# A nanobody against a ribonuclease P protein component

A phenylalanine on a helix of the target stood out at this binding site, because every CDR of the starting nanobody converged on it. The target was the ribonuclease P protein component from an unclassified Candidatus Riflebacteria, possibly a single domain of it. All structures and changes in binding described here were predicted, and none was measured.

Target sequence: MSVGNPQDSGRATLRAHSEFQRVFKEGTRFFRDGLGFCVRKASGISFRFGLSVPRRFGNAVLRNRLRRRIKEVIRHSSVLPESAELVICVNRPCAQFTFASLQAVCEWAFARVTRMRVIEPVAA

Starting nanobody: QVQLVESGGGSVQAGGSLRLSCVASGDTERIFQMGWFRQAPGKEREGVAALITFFPGTYYADSVKGRFTVSLDNAKNTVYLQMNSLKPEDTALYYCAAALFEQGVGLGEKNYKYWGQGTQVTVSA

The predicted pose of the binder on its target:
Amino acid sequence: MSVGNPQDSGRATLRAHSEFQRVFKEGTRFFRDGLGFCVRKASGISFRFGLSVPRRFGNAVLRNRLRRRIKEVIRHSSVLPESAELVICVNRPCAQFTFASLQAVCEWAFARVTRMRVIEPVAA
Amino acid sequence: QVQLVESGGGSVQAGGSLRLSCVASGDTERIFQMGWFRQAPGKEREGVAALITFFPGTYYADSVKGRFTVSLDNAKNTVYLQMNSLKPEDTALYYCAAALFEQGVGLGEKNYKYWGQGTQVTVSA
């Protein structure tokens, strides 16, 4: 049945470049309040996320602070989607986000992802 | 709401190089992809190169791979096309284009909502 402990994989991050590329190419994209969201839903996968914070939106200190705040929103959220891989893309200067604004837009996005249907594979 | 202005076109001998620039202004927050297209006389407009603005990802037409490089200026909403080893068949009007976040990825013309007026590149034998 299950190979590993599925509860622990629900908070895993995307690590490899190819994993980011798959979500970007195969996923659905939407945008709100300076954040872009790229979402791949598929049966049999755990929730995983990745962050893209381009250098043009802040120095390393600002970018790392923003990453930490987004991870904190995810860690404490009670509404994380299931069966999804999500890339969150920052498209606004890092200094323009507050923790409250990040939490509001991320939780809105999580609810939207939860309502999305799993994309059925297309026979080759 | 988004304006694109190309520059850097001109005439050059075969084997030469040119760098095109495209400055985006206006409501640019939703732009996720910028691309270069070209139209030679009597031909359909074709995609040349594109990049994703928030994640490393580039696309090139087969005819320009290894010769052309698309890049983005971190501090300005400016995309560049470095064209090396130019050939007479690269002669065309070159357009900058921008896609909004929900639009398609790659070199398909229909993926792009905003277009510049174009800059002429002429490569003589």

Numbering ran sequentially along each chain, not by an antibody scheme. All substitutions were made in the binder, each trial building on the running best.

## CDR3 and the target's strands

Trial 1 introduced I31L/F55N/F101M. Binder I31 had made a backbone hydrogen bond to target N91, and F55 had rested on target H17 and F20. Binder F101 had lain across target R29, F30, F31, G36, F37 and C38, with a backbone hydrogen bond to R29. Predicted binding was weaker, and the starting design remained the running best. M101 kept that bond but packed only against target F31 and G36, while L31 and N55 merely grazed the target. The loss of broad aromatic surfaces was a plausible cause, although the substitutions could not be separated.

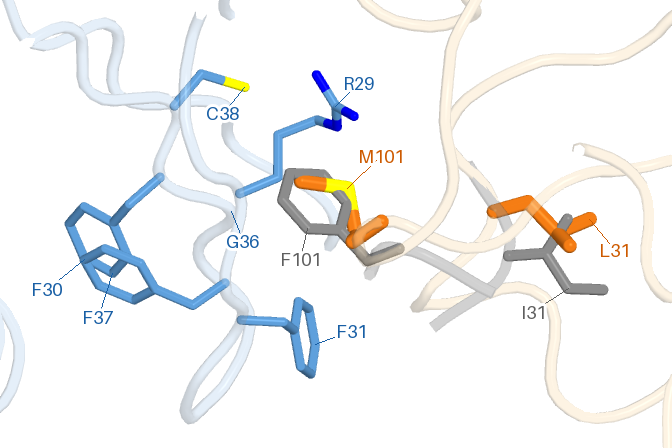
F101M and I31L near target R29, F30, F31, G36, F37 and C38, with old side chains in gray, new ones in orange and target residues in blue. Each close-up shows one of several predicted models, with close polar atoms joined by dashes; a bond that most other predictions lack is treated as absent in the text.

Trial 2 combined F101Y/G104N, altering the same ring on the target's strands and a glycine that had only brushed target R29. The variant underperformed in silico by a wide margin and was dropped. No reliable binding pose emerged, so there were no contacts to interpret. The added hydroxyl might have lacked room, or the loop might have needed glycine's flexibility.

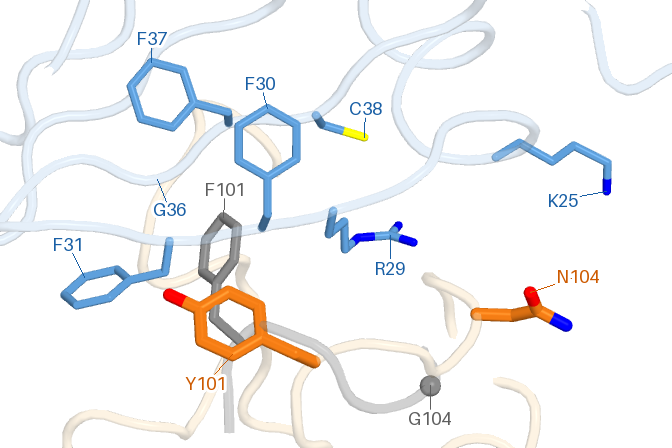
F101Y and G104N near target K25, R29, F30, F31, G36, F37 and C38.

## The helix face and its borders

In trial 3, the substitutions were I52Y/F54L/V105W. Binder I52, F54 and V105 had all contacted target F24, and F54 had also packed against target P54 and C89 and bonded through its backbone to target S52. The result was expected to be a weaker binder and was not kept. Y52 stayed on target F24, but L54 left it and added a contact with target N91, while W105 moved to target R29. Binder F101 lost its bond to target R29 and its packing on target F31, suggesting that the bulky tryptophan might have unsettled CDR3.

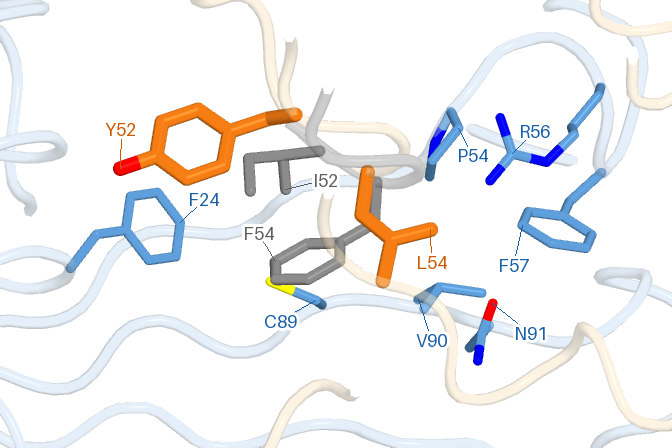
F54L and I52Y near target F24, P54, R56, F57, C89, V90 and N91.

Trial 4 tested F55Y/L100G/V105R. Binder F55 had contacted target H17 and F20, V105 had touched target F24, and L100 had no stable partner. Predicted binding was essentially unchanged, so the running best stood. Y55 hydrogen-bonded to target H17 and spread over F20, Q21 and F24. R105 bonded to the backbone of target F24 and K25 but lay near the like charge of target R29. G100 made no lasting contact, and binder F101 came off target F30. Gains and losses may have cancelled.

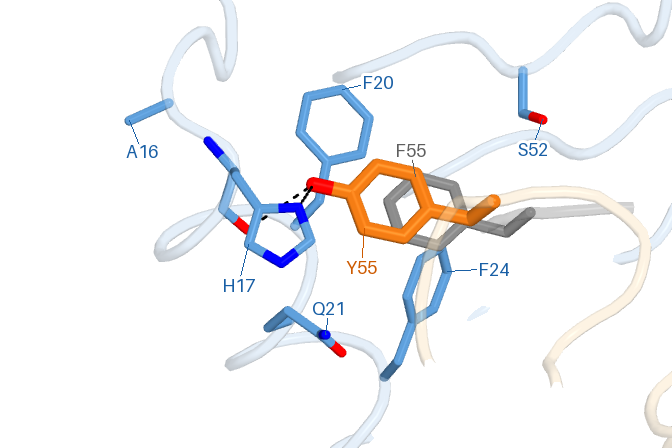
F55Y near target A16, H17, F20, Q21, F24 and S52.

## The rim of the interface

Trial 5 made I31L/T53N/E102Q. Binder I31 had bonded to target N91, T53 had hydrogen-bonded to target R56, and E102 had packed against target F30. The variant performed comparably in silico and was not adopted. L31 kept the backbone bond, N53 had no stable contact, and Q102 only skimmed target R29. Binder F101 again left target F30. The contacts with target R56 and F30 that were lost therefore appeared dispensable in this background.

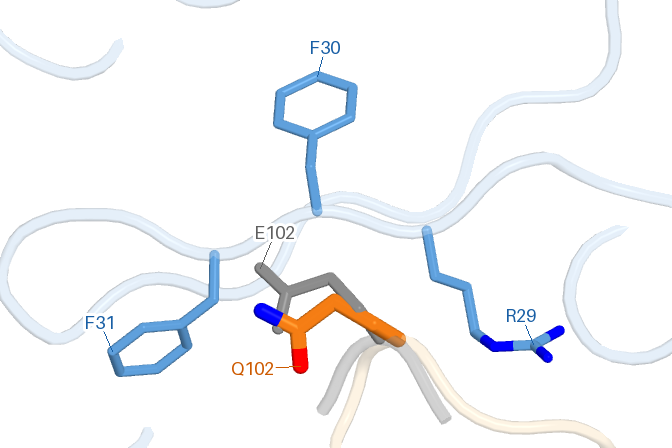
E102Q near target R29, F30 and F31.

Trial 6 examined I31T alone, at the residue whose backbone bonded to target N91. Predicted binding was neither stronger nor weaker, and the starting design was retained. T31 made the same bond, as was reasonable for an interaction that did not involve the side chain.

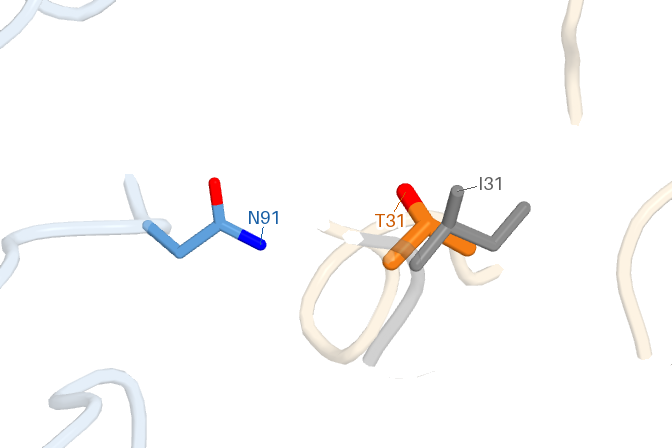
I31T beside target N91.

## The strand surface and neighboring loops

Trial 7 paired F54N/F101W. Binder F54 had packed against target F24, P54 and C89, and F101 had covered the strand patch around target F31 and G36. This design outperformed the start in silico and became the running best. N54 gave up target F24 but kept the other packing and the backbone bond to target S52, and it added hydrogen bonds to target N91 and the V90 backbone. W101 left target F30 and C38, held the rest of the patch and reached C89. An amide probably suited the polar loop beside position 54, and the larger indole may have covered the strands better, but neither substitution was tested alone.

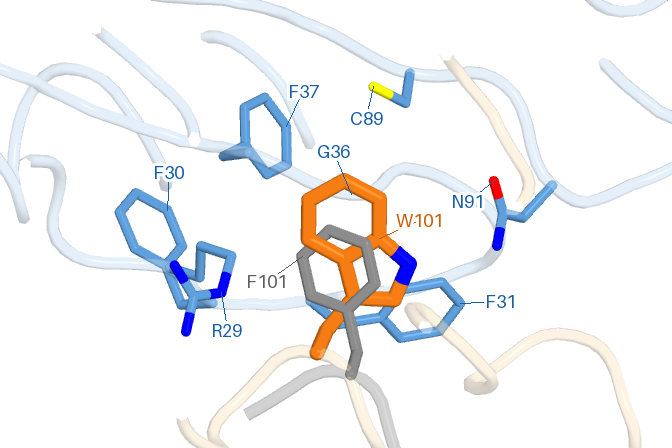
F101W near target R29, F30, F31, G36, F37, C89 and N91.

Trial 8 added I31K/G57Y/Y59G to that design. Binder I31 had by then only grazed target N91, G57 had grazed target Q21, and Y59 had no stable contact. Predicted binding was much weaker, and the substitutions were discarded. The complex could not be placed with confidence, and the sparse original contacts did not explain why. Moving a glycine might have reshaped CDR2, or the lysine might have been repelled by nearby target R92.

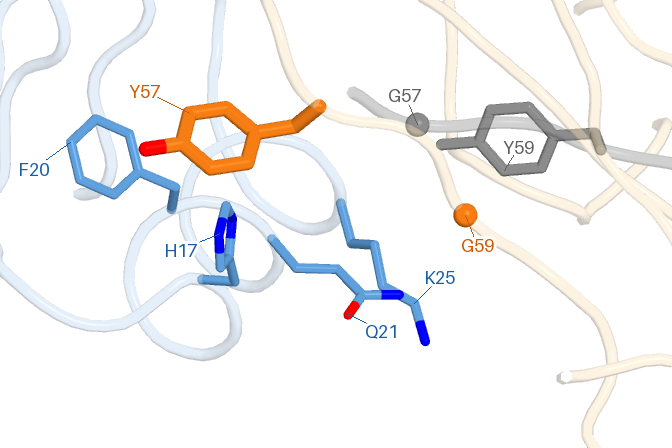
G57Y and Y59G near target H17, F20, Q21 and K25.

Trial 9 was the single substitution E29Y. Binder E29 had formed a salt bridge with target R92, packed against target F31 and N91, and made a backbone bond to N91. The variant was expected to be a weaker binder and was set aside. Y29 kept the backbone bond and packed against target F57, R92 and P93, but could not form the salt bridge. Binder N54 also lost its bond to target V90, and F55 came off target H17 and Q21. The new packing apparently could not repay the lost charge pair and the loosening of CDR2.

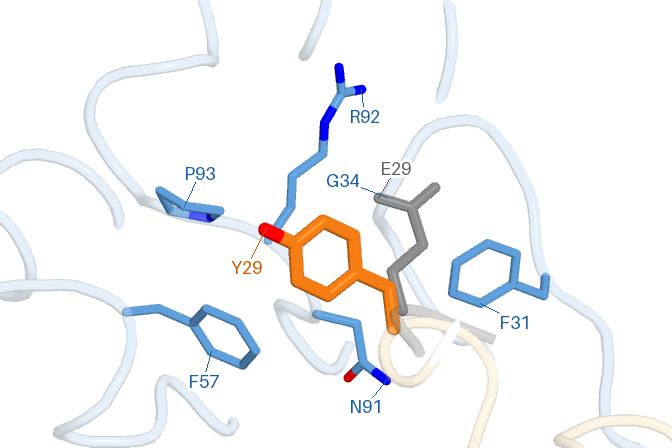
E29Y near target F31, G34, F57, N91, R92 and P93.

Trial 10 combined F32E/W101F. Binder F32 had packed against target F24 and R29, and W101 had covered the strand patch as far as target C89. The design underperformed severely in silico and went no further. No dependable pose was obtained. Because phenylalanine at 101 had supported a pose in the starting design, suspicion fell mainly on F32E, which put a carboxylate where a ring had met target F24.

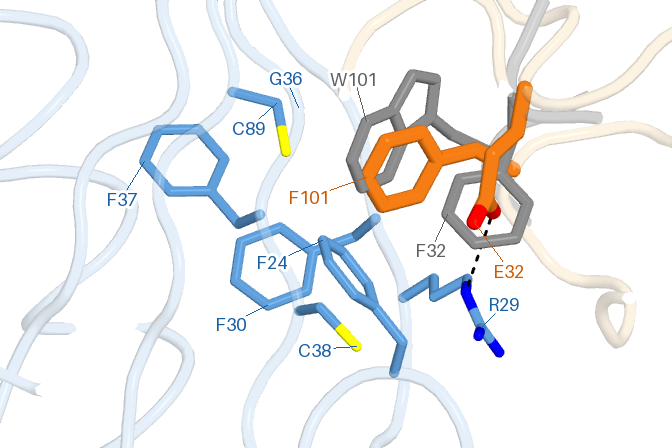
W101F and F32E near target F24, R29, F30, G36, F37, C38 and C89.

## CDR2 and CDR3 along the helix

Trial 11 made F55Y by itself. In the running best, binder F55 had lain against target H17, F20, Q21 and F24. Predicted binding was stronger, and the substitution was carried forward. Y55 hydrogen-bonded to target H17 while still packing against H17, F20 and F24, although its contact with Q21 lapsed, as did that of binder W101 with target F37. The hydroxyl likely supplied a polar anchor while the ring preserved most of the packing. In trial 4, the accompanying substitutions or the different background could have masked this benefit.

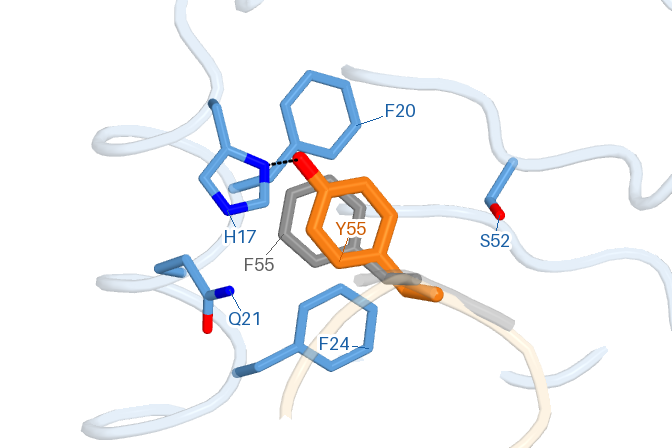
F55Y near target H17, F20, Q21, F24 and S52.

Trial 12 introduced T53R/G57S/V105R. Binder T53 had made a backbone bond to target R56, G57 had brushed target Q21, and V105 had lightly touched target F24 and R29. The variant underperformed in silico and was not retained. R105 bonded to the backbone of target K25, E26 and G27, S57 made only glancing contacts, and W101 regained target F37. However, R53 sat near target R56 and R105 near target R29, while binder N54 lost interactions with target S52, P54 and V90. Repulsion between arginines, together with the disturbance of CDR2, probably outweighed the new bonds.

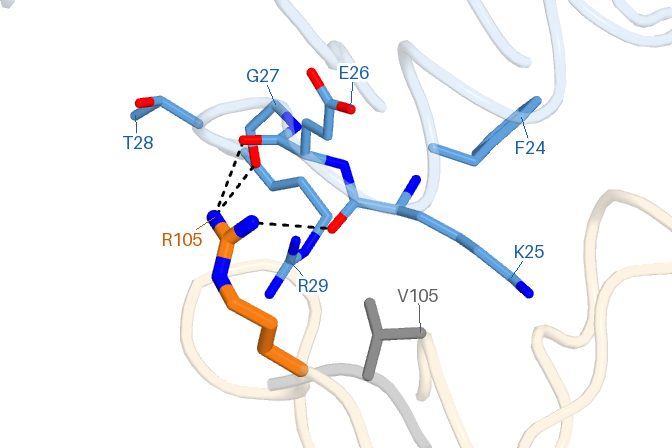
V105R near target F24, K25, E26, G27, T28 and R29.

Trial 13 tested I52Y/A99I/V105R. Binder I52 had packed against target F24, A99 had no stable partner, and V105 had skimmed target F24 and R29. The design was expected to be a stronger binder and became the running best. Y52 kept target F24 and added packing and a hydrogen bond with target Q21, while I99 just reached target R29. R105 bonded to the backbone of target E26 and lay along G27, T28 and I119, now without the close approach to R29. Binder E29, Y55 and W101 gained packing, whereas the hydrogen bonding of N54 to target S52 and of W101 and Q103 to target R29 was partly lost or rearranged. Both Y52 and R105 had appeared in underperforming variants, so any benefit from them seemed to depend on their neighbors, and no single substitution could be credited.

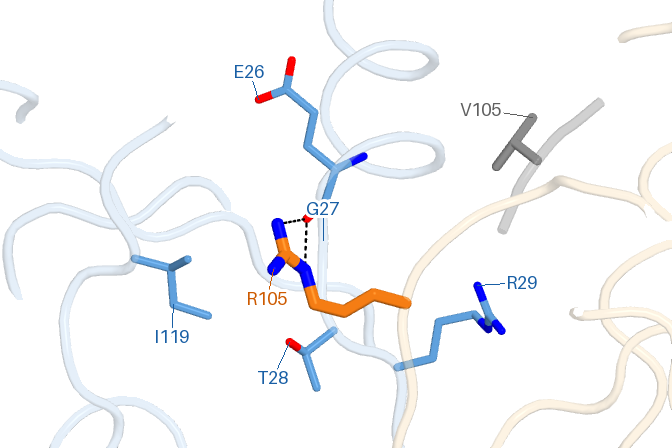
V105R near target E26, G27, T28, R29 and I119, with the previous binder superimposed on the new pose.

Trial 14 made only Y55V. Binder Y55 had hydrogen-bonded to target H17 and packed against target H17, F20, F24 and S52. Predicted binding was weaker, and the tyrosine was kept. V55 contacted only target F24, binder L107 lost that same residue, and binder P56 gained a backbone bond to target Q21. Valine was presumably too short to reach target H17 and F20, much as asparagine had failed to reach them in trial 1.

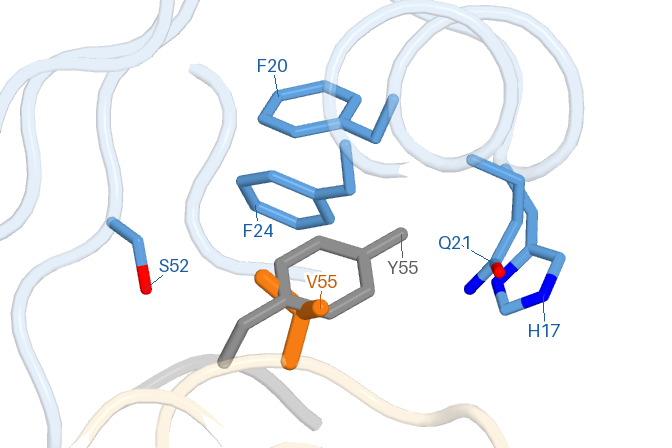
Y55V near target H17, F20, Q21, F24 and S52.

Trial 15 combined R30L/Y52L/G106R. Binder R30 had packed against target F31, Y52 had engaged target Q21 and F24, and the G106 backbone had bonded to target R29. The variant underperformed the running best in silico and was dropped. L30 still touched target F31, but L52 kept only target F24, although binder Y59 gained a bond to target Q21. R106 hardly met target R29. Binder Q103 lost its bonds to target R29 and R112, and W101 left target C38. Replacing the glycine may have distorted CDR3, with the loss of the tyrosine as another possible cause.

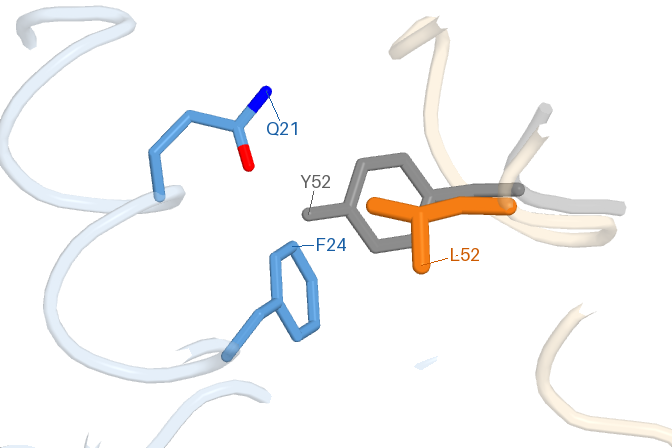
Y52L near target Q21 and F24.

## The interface as a whole

The best design overall came from trial 13 and carried I52Y/F54N/F55Y/A99I/F101W/V105R. Its predicted binding was much stronger than that of the start, and its interface was modelled with confidence.

Final nanobody: QVQLVESGGGSVQAGGSLRLSCVASGDTERIFQMGWFRQAPGKEREGVAALYTNYPGTYYADSVKGRFTVSLDNAKNTVYLQMNSLKPEDTALYYCAAILWEQGRGLGEKNYKYWGQGTQVTVSA

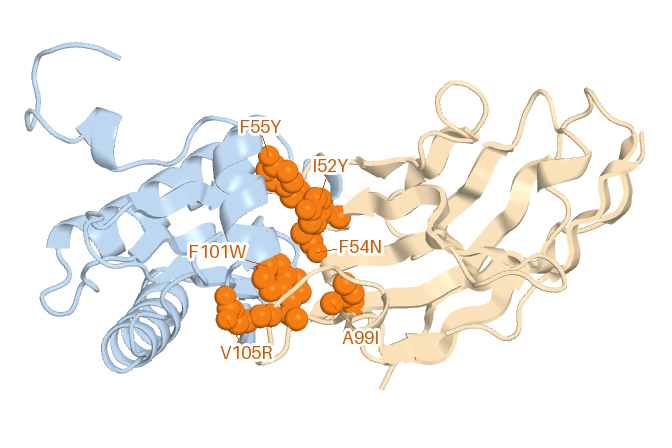
The final complex, with the target in pale blue, the binder in pale orange and side chains that differ from the start as orange spheres.

The predictions favored aromatic side chains on both the helix and the strands. On the helix, binder F32, Y52 and Y55 gathered around target F24, with the tyrosines also hydrogen-bonding to target Q21 and H17, respectively. The best single-substitution evidence was at position 55, where tyrosine outperformed both phenylalanine and valine in silico. On the strands, the favored design used tryptophan at 101 to span the patch from target R29 to C89.

Around this core, the predictions favored glutamate at binder position 29 opposite target R92 and, in combination with other substitutions, a small amide at 54 beside target N91. Binder Q103, G104 and G106 held target R29 through backbone bonds, which argued for keeping both glycines. Arginine at 105 belonged to an improved design only when it lay along the turn at target G27, clear of R29. Position 31 tolerated threonine and, in one combination, leucine.

The features to avoid, judging from the predictions, were short side chains at 55 and loss of the acid at 29. Less certainly, because they were tested only in combination, they included a charge at 32, methionine or tyrosine at 101, bulky replacements for the loop glycines, and positive charges close to the target's arginines.